Student: How can a small helical binder grip a site that mixes aromatic rings with acidic and basic side chains? The target is the Fur-family ferric uptake regulator from Alicyclobacillus.

Target: MHPVHETTASILQALKEAGYKFTGKRRAVVDLFVENRDRYFSAKEVYDHVSQIYPSVSFDTIYRTLGILVEQNVIEPMEFADDRARYRLQCARGHHHHLVCLRCGASIPIEECPIDRIRQQVPNFRIEDHRLEIYGYCHRCADAGGQGS

Starting minibinder: SQNVEGLSVAQKQALAREALDRFEAAIEETARKGPTPATKKELRKAYRQFNRDMEPLMEVLNEAMFRRTVRLLTMAYGLMGLPMDAPSPAADD

Predicted structure:
């Protein structure tokens, strides 16, 4: 089970416990993800953001920082249909509750977790983690598909 | 640094693979010879060139190239005796 990463302070503390000191440029990367929890960023977008604060930031600083954050499960990589990697802040405790549109790929988070009801059904099993992805069509794509477009 | 404006995503990715290949070769040579002051100096030169080559290609890297980039940087920093959160040896950190 991975620790909860809900604030910059908690993330920096977990990184410190793993032996990493994040200040300046590297902290700016963490702040970007924490302030934009629902967004995916390319490495270029992260670089552009940090370079507005620290104009001399280098490619390797960005990639090393992203690499540490992925290894420590602070952010997650995802490859989009355009064959380019993007990253976002990893959801707390690995809970991934999403509706996924089969047509446009939209990922819509589900705010409530049904795991409590399932836990009541299996009292002799200690649940450590789970994922829930429900596939279908969002309203935009369901209307287009229902009309035969 | 190379001008990559106007190249397709596939062409930019090919350039990125070439830069990764060159950097990996320099890392392997340093590992083969051992990390002495002289071989670390040559690795640092290759490292600076790698950064210059990759900077204009950042937007087109896929997940495999990202993982390879991080792996090679980890190896290079290890050979230079630096932790992954160290300031960049290019003095821009």
């Amino acid at each position: 089970m991975h620790p909860v990463h809900e604030t910059t302070a908690s993330i920096l503390q977990a990184l410190k416990e793993a032996g990493y000191k994040f200040t300046g440029k590297r902290r700016a990367v963490v702040d970007l993800f924490v302030e934009n929890r629902d967004r995916y960023f390319s490495a270029k977008e992260v670089y552009d953001h940090v370079s507005q604060i620290y104009p001399s930031v280098s490619f390797d600083t960005i990639y090393r920082t992203l690499g540490i954050l992925v290894e420590q499960n602070v952010i997650e990589p995802m490859e989009f249909a355009d064959d380019r990697a993007r990253y976002r802040l990893q959801c707390a405790r690995g809970h991934h509750h999403h509706l996924v549109c089969l047509r446009c790929g939209a990922s819509i988070p589900i705010e409530e977790c049904p795991i409590d009801r399932i836990r009541q059904q299996v009292p002799n099993f200690r649940i450590e983690d789970h994922r829930l992805e429900i596939y279908g069509y969002c309203h935009r794509c369901a209307d287009a598909g229902g009309q035969g477009s | 640094s190379q001008n990559v404006e106007g190249l397709s995503v596939a062409q930019k990715q090919a350039l990125a693979r070439e830069a990764l290949d060159r950097f990996e070769a320099a890392i392997e040579e340093t590992a083969r010879k051992g990390p002495t002051p002289a071989t670390k100096k040559e690795l640092r030169k290759a490292y600076r060139q790698f950064n210059r080559d990759m900077e204009p290609l950042m937007e087109v890297l896929n997940e495999a190239m990202f993982r390879r980039t991080v792996r090679l940087l980890t190896m290079a920093y290890g050979l230079m005796g630096l932790p992954m959160d160290a300031p960049s040896p290019a003095a821009d950190d």

Tutor: It must cover nonpolar surface while accommodating nearby charges. All structures and outcomes here are predictions from modeled complexes, not measurements.

Student: The first round makes the binder mutations Met54→Leu and Met58→Thr. What do these methionines touch, and what happens?

Tutor: Both sit in helix 2 against target Phe59, and Met58 also reaches target Ala43, Lys44, Tyr47, Ile62 and Tyr63. The pair ranks far lower than the start. Leu54 meets target Tyr63, while Thr58 keeps only Phe59 and Tyr63. Threonine may be too short, though either mutation could contribute.

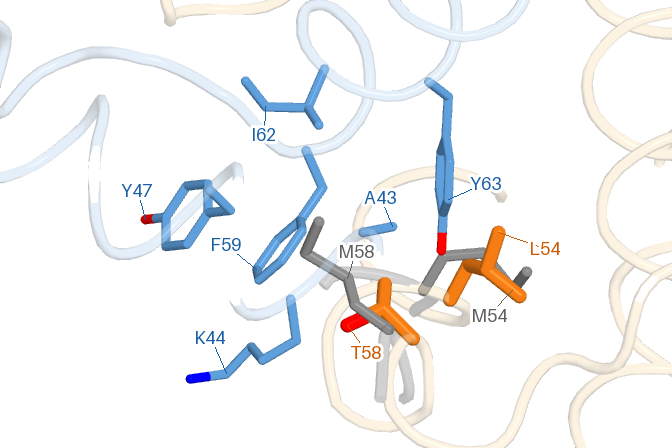
Met54→Leu and Met58→Thr near target Phe59 and Tyr63, with old side chains gray, new ones orange and target residues blue. Only one of the repeated predictions is pictured each time, with dashes for its possible hydrogen bonds; the text goes by what most predictions agree on, which may be fewer bonds.

Student: What about Phe66→Pro with Asp93→Asn?

Tutor: Phe66, in helix 3, lies against target Tyr63, Leu66, Val70 and Tyr87; terminal Asp93 has no lasting contact. The calculation disfavors this pair. The binder shifts, placing Pro66 by target Tyr63, Arg84 and Ala85. Losing the aromatic ring and straining the helix are plausible causes.

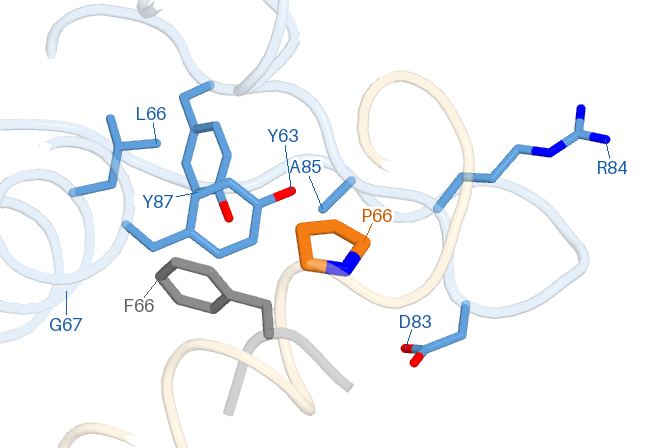
Phe66→Pro near target Tyr63, Arg84 and Ala85.

Student: And Asn51→Tyr with Met58→Leu?

Tutor: Asn51, along helix 2 from Met58, hydrogen-bonds to the backbone of target Asp60. This variant ranks lower than the start. Tyr51 bonds to target Phe59's backbone instead, and Leu58 misses target Ala43, Tyr47 and Ile62, suggesting a less completely filled pocket.

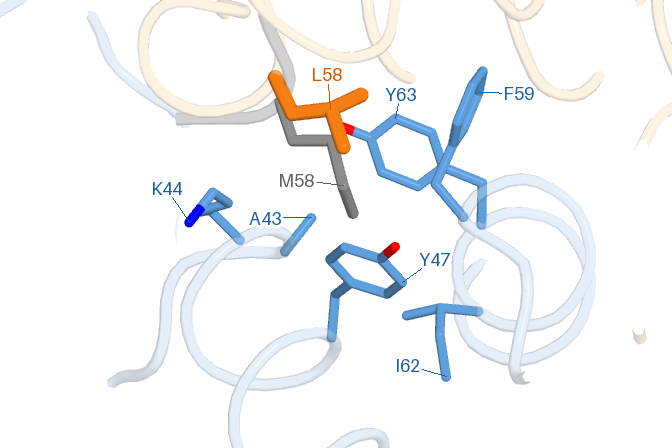
Met58→Leu near target Lys44, Phe59 and Tyr63.

Student: How do Leu20→Ile and Ser88→Asp fare?

Tutor: Leu20, in helix 1, makes no sustained target contact, while Ser88, in the tail loop, hydrogen-bonds to target Asp60. Together the mutations are expected to reduce affinity. Ile20 remains uninvolved, and Asp88 puts a negative charge beside that aspartate, probably trading a bond for repulsion.

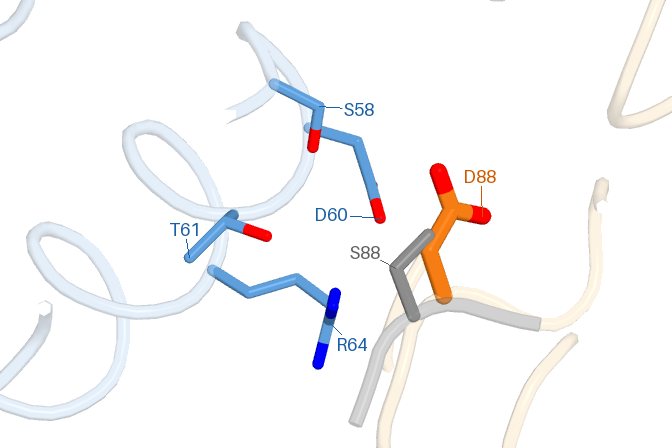
Ser88→Asp near target Asp60 and Arg64.

Student: What follows from Asn62→Val with Phe66→Leu?

Tutor: Loop residue Asn62 hydrogen-bonds to target Asp83, and Phe66 occupies its nonpolar patch. The combination is computed to be strongly unfavorable. Val62 touches Asp83 without bonding, and binder Leu66 loses target Leu66 and Val70. Both losses may matter.

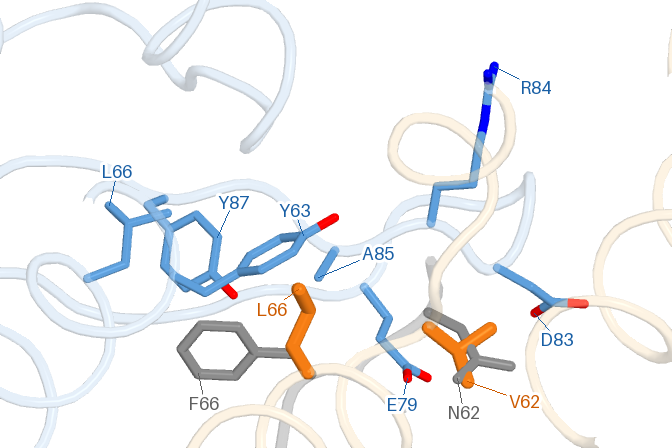
Asn62→Val and Phe66→Leu near target Tyr63, Asp83 and Tyr87.

Student: Suppose helix 2 takes Glu55→Phe and Met58→Phe?

Tutor: Glu55 hydrogen-bonds to target Tyr47, which Met58 also touches. The result ranks lower than the start. Phe55 simply rests on that tyrosine, and Phe58 loses target Ile62 and Tyr63. Perhaps a rigid ring cannot follow methionine's path.

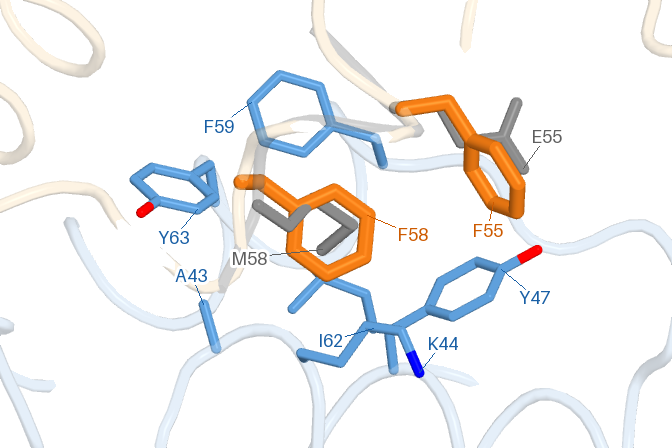
Glu55→Phe and Met58→Phe near target Tyr47 and Phe59.

Student: What does Met58→Asp do alone?

Tutor: It replaces the side chain spanning target Ala43, Tyr47 and their neighbors, and is expected to reduce affinity greatly. Asp58 retains only target Lys44, Phe59 and Tyr63, and binder Asn51 and Glu55 lose hydrogen bonds. A short, charged group seems poorly suited to this largely nonpolar pocket.

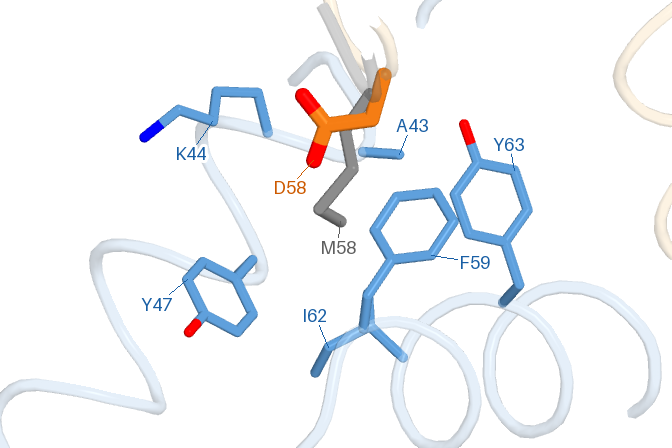
Met58→Asp near target Lys44, Phe59 and Tyr63.

Student: And Glu55→Ile, at the residue bonded to target Tyr47?

Tutor: The ranking is essentially unchanged, so the start remains the best design so far. Ile55 only grazes target Tyr47 and Phe59, which suggests the hydrogen bond is dispensable.

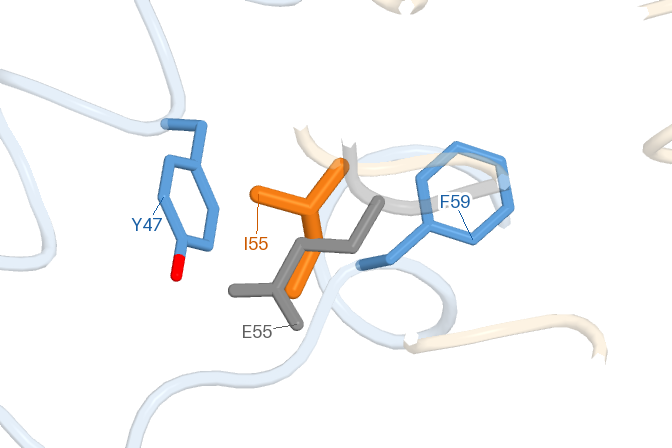
Glu55→Ile near target Tyr47 and Phe59.

Student: What happens with Thr69→Ile and Thr74→Arg in helix 3?

Tutor: Thr69 touches target Phe59 and Tyr63, while Thr74 has no regular partner. The calculation favors this pair, which is carried forward as the best design so far. Ile69 meets the same rings, and Arg74 forms a salt bridge with target Glu71. Better nonpolar packing, charge pairing or both could be responsible.

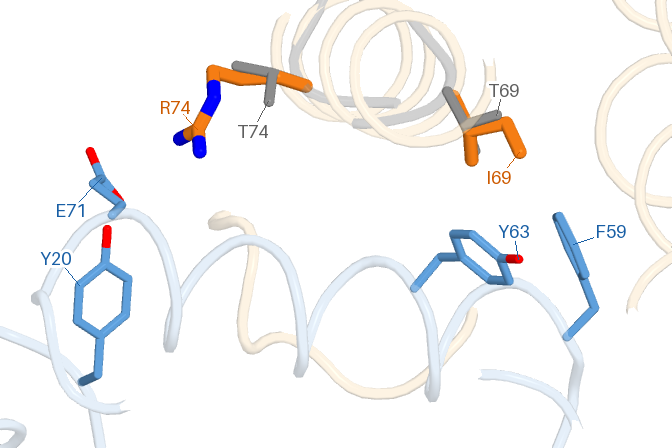
Thr69→Ile and Thr74→Arg near target Phe59, Tyr63 and Glu71.

Student: On that background, what about Met58→Ile with Ala86→Ile?

Tutor: Met58 now touches target Ala43, Lys44, Tyr47, Phe59 and Tyr63, and the backbone of Ala86, in the tail, bonds to target Arg64. The variant ranks far lower. Both isoleucines keep those partners, so the contacts leave the drop unexplained.

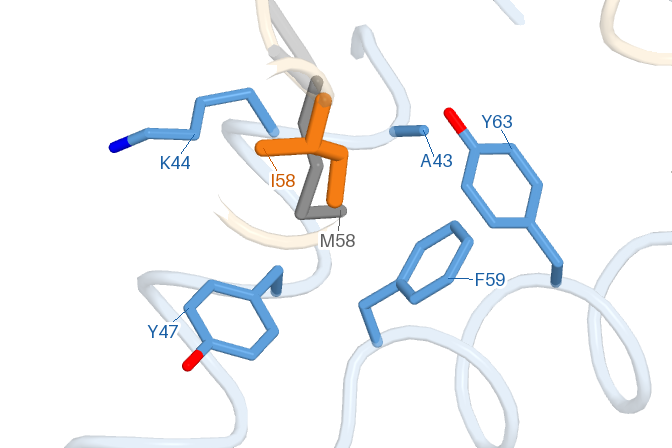
Met58→Ile near target Tyr47, Phe59 and Tyr63.

Student: And Met58→Gln with Asp85→Phe?

Tutor: Met58 fills its pocket, while tail residue Asp85 touches target Tyr20, bonds to target Lys21's backbone, and uses its own backbone to bond with target Arg26. This round is strongly disfavored by the calculation. Gln58 loses target Ala43 and Tyr63; Phe85 lies against target Tyr20 and Ile68 without either bond. Added polarity in the pocket and a loosened tail may both contribute.

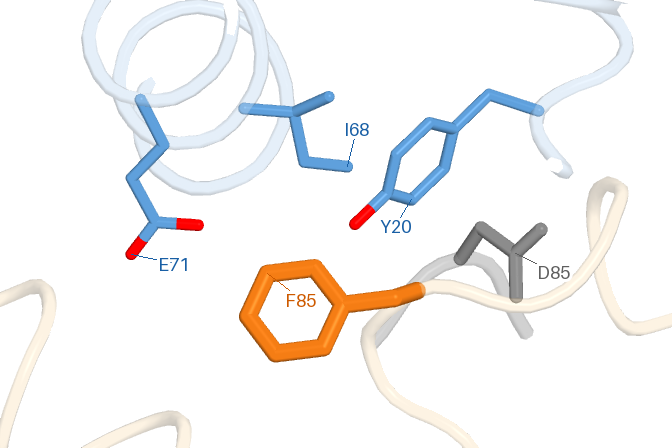
Asp85→Phe near target Tyr20 and Ile68, with the old binder laid onto the new pose.

Student: What if Asp85→Ser alone alters that link to target Tyr20, Lys21 and Arg26?

Tutor: It is computed to be unfavorable. Ser85 preserves only the backbone bond to Arg26, implying that aspartate's side chain helps secure the tail.

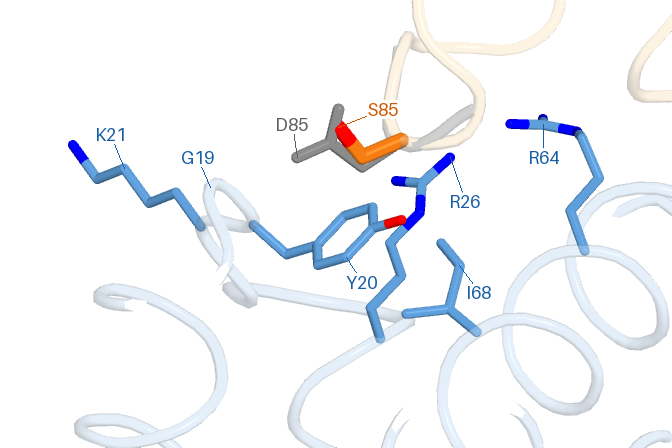
Asp85→Ser near target Tyr20, Lys21 and Arg26.

Student: How does Met58→Leu fare by itself?

Tutor: Methionine stretches between target Ala43 and Tyr63. The mutation ranks lower than the best design so far. Leu58 loses both, keeping target Lys44, Tyr47 and Phe59. Hydrophobicity alone appears insufficient; a flexible, unbranched shape probably matters too.

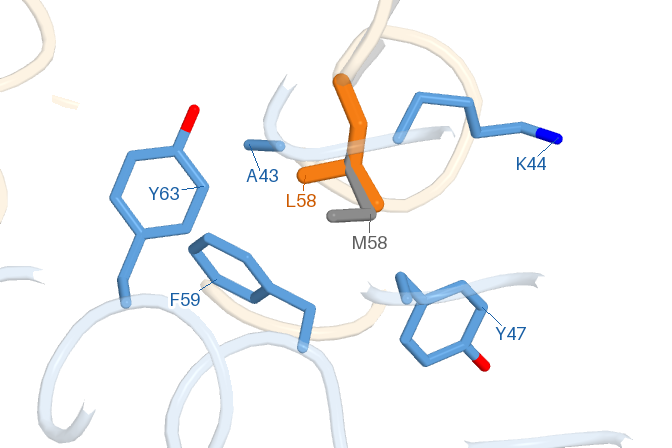
Met58→Leu near target Ala43, Tyr47 and Tyr63.

Student: And Phe66→Tyr?

Tutor: The original ring contacts target Tyr63, Leu66, Val70 and Tyr87. Adding a hydroxyl is expected to reduce affinity sharply. Tyr66 bonds to the backbone of target Leu66 and Gly67 but loses packing against Leu66 and Val70, and binder Asn62 loses its bond to target Asp83. The new bonds may not repay the cost of burying a polar group.

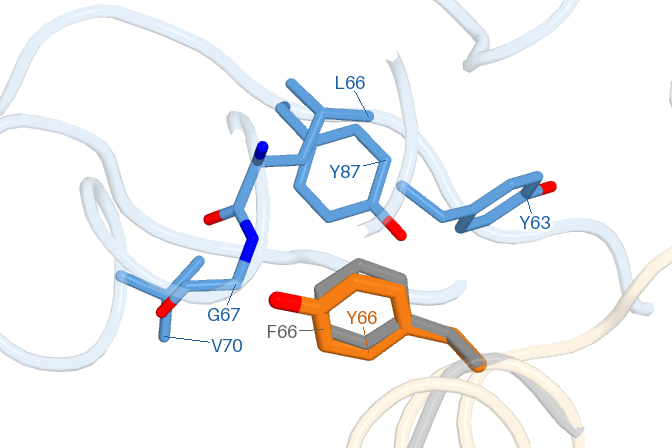
Phe66→Tyr near target Leu66, Gly67 and Val70.

Student: What about Glu63→Leu?

Tutor: Glu63, early in helix 3, touches target Pro77 and the similarly charged Glu79. The mutation is computed to be favorable and is kept. Leu63 rests against both and adds a backbone hydrogen bond to Glu79. Relief of charge repulsion is a likely reason.

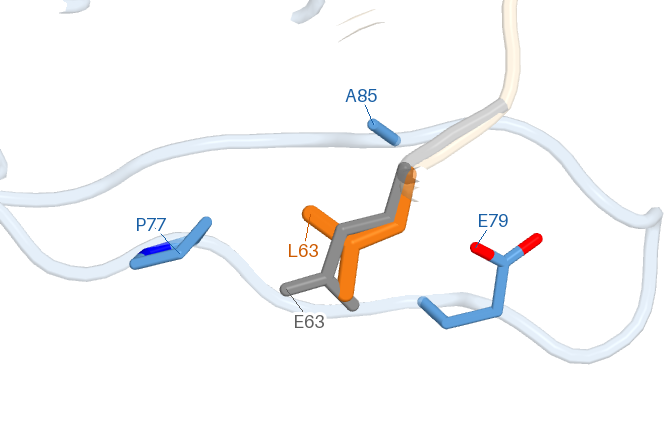
Glu63→Leu near target Pro77 and Glu79.

Student: Which design ranks highest overall?

Tutor: The one carrying Glu63→Leu, Thr69→Ile and Thr74→Arg. It ranks far higher than the start, with a confidently predicted interface.

Its sequence: SQNVEGLSVAQKQALAREALDRFEAAIEETARKGPTPATKKELRKAYRQFNRDMEPLMEVLNLAMFRRIVRLLRMAYGLMGLPMDAPSPAADD

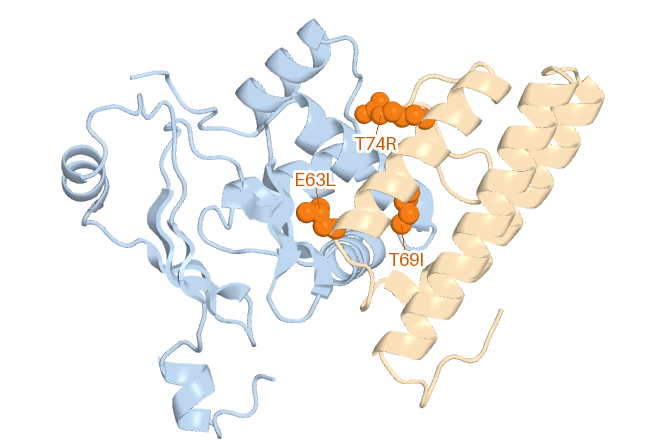
The whole final complex, with the target pale blue, the binder pale orange and side chains that differ from the start as orange spheres.

Student: So what does this target want from a binder?

Tutor: The predictions favor two nonpolar anchors around target Phe59 and Tyr63: a flexible methionine at binder position 58 and phenylalanine at 66. They favor leucine at 63, beside target Glu79, and, as a pair, isoleucine at 69 with arginine at 74, facing target Glu71. In the tail they support hydrogen bonding by Asp85 and probably Ser88, while position 55 tolerates isoleucine. They argue against short, branched, rigid or polar replacements at 58, a hydroxyl on the ring at 66, and negative charges beside target Asp60 or Glu79.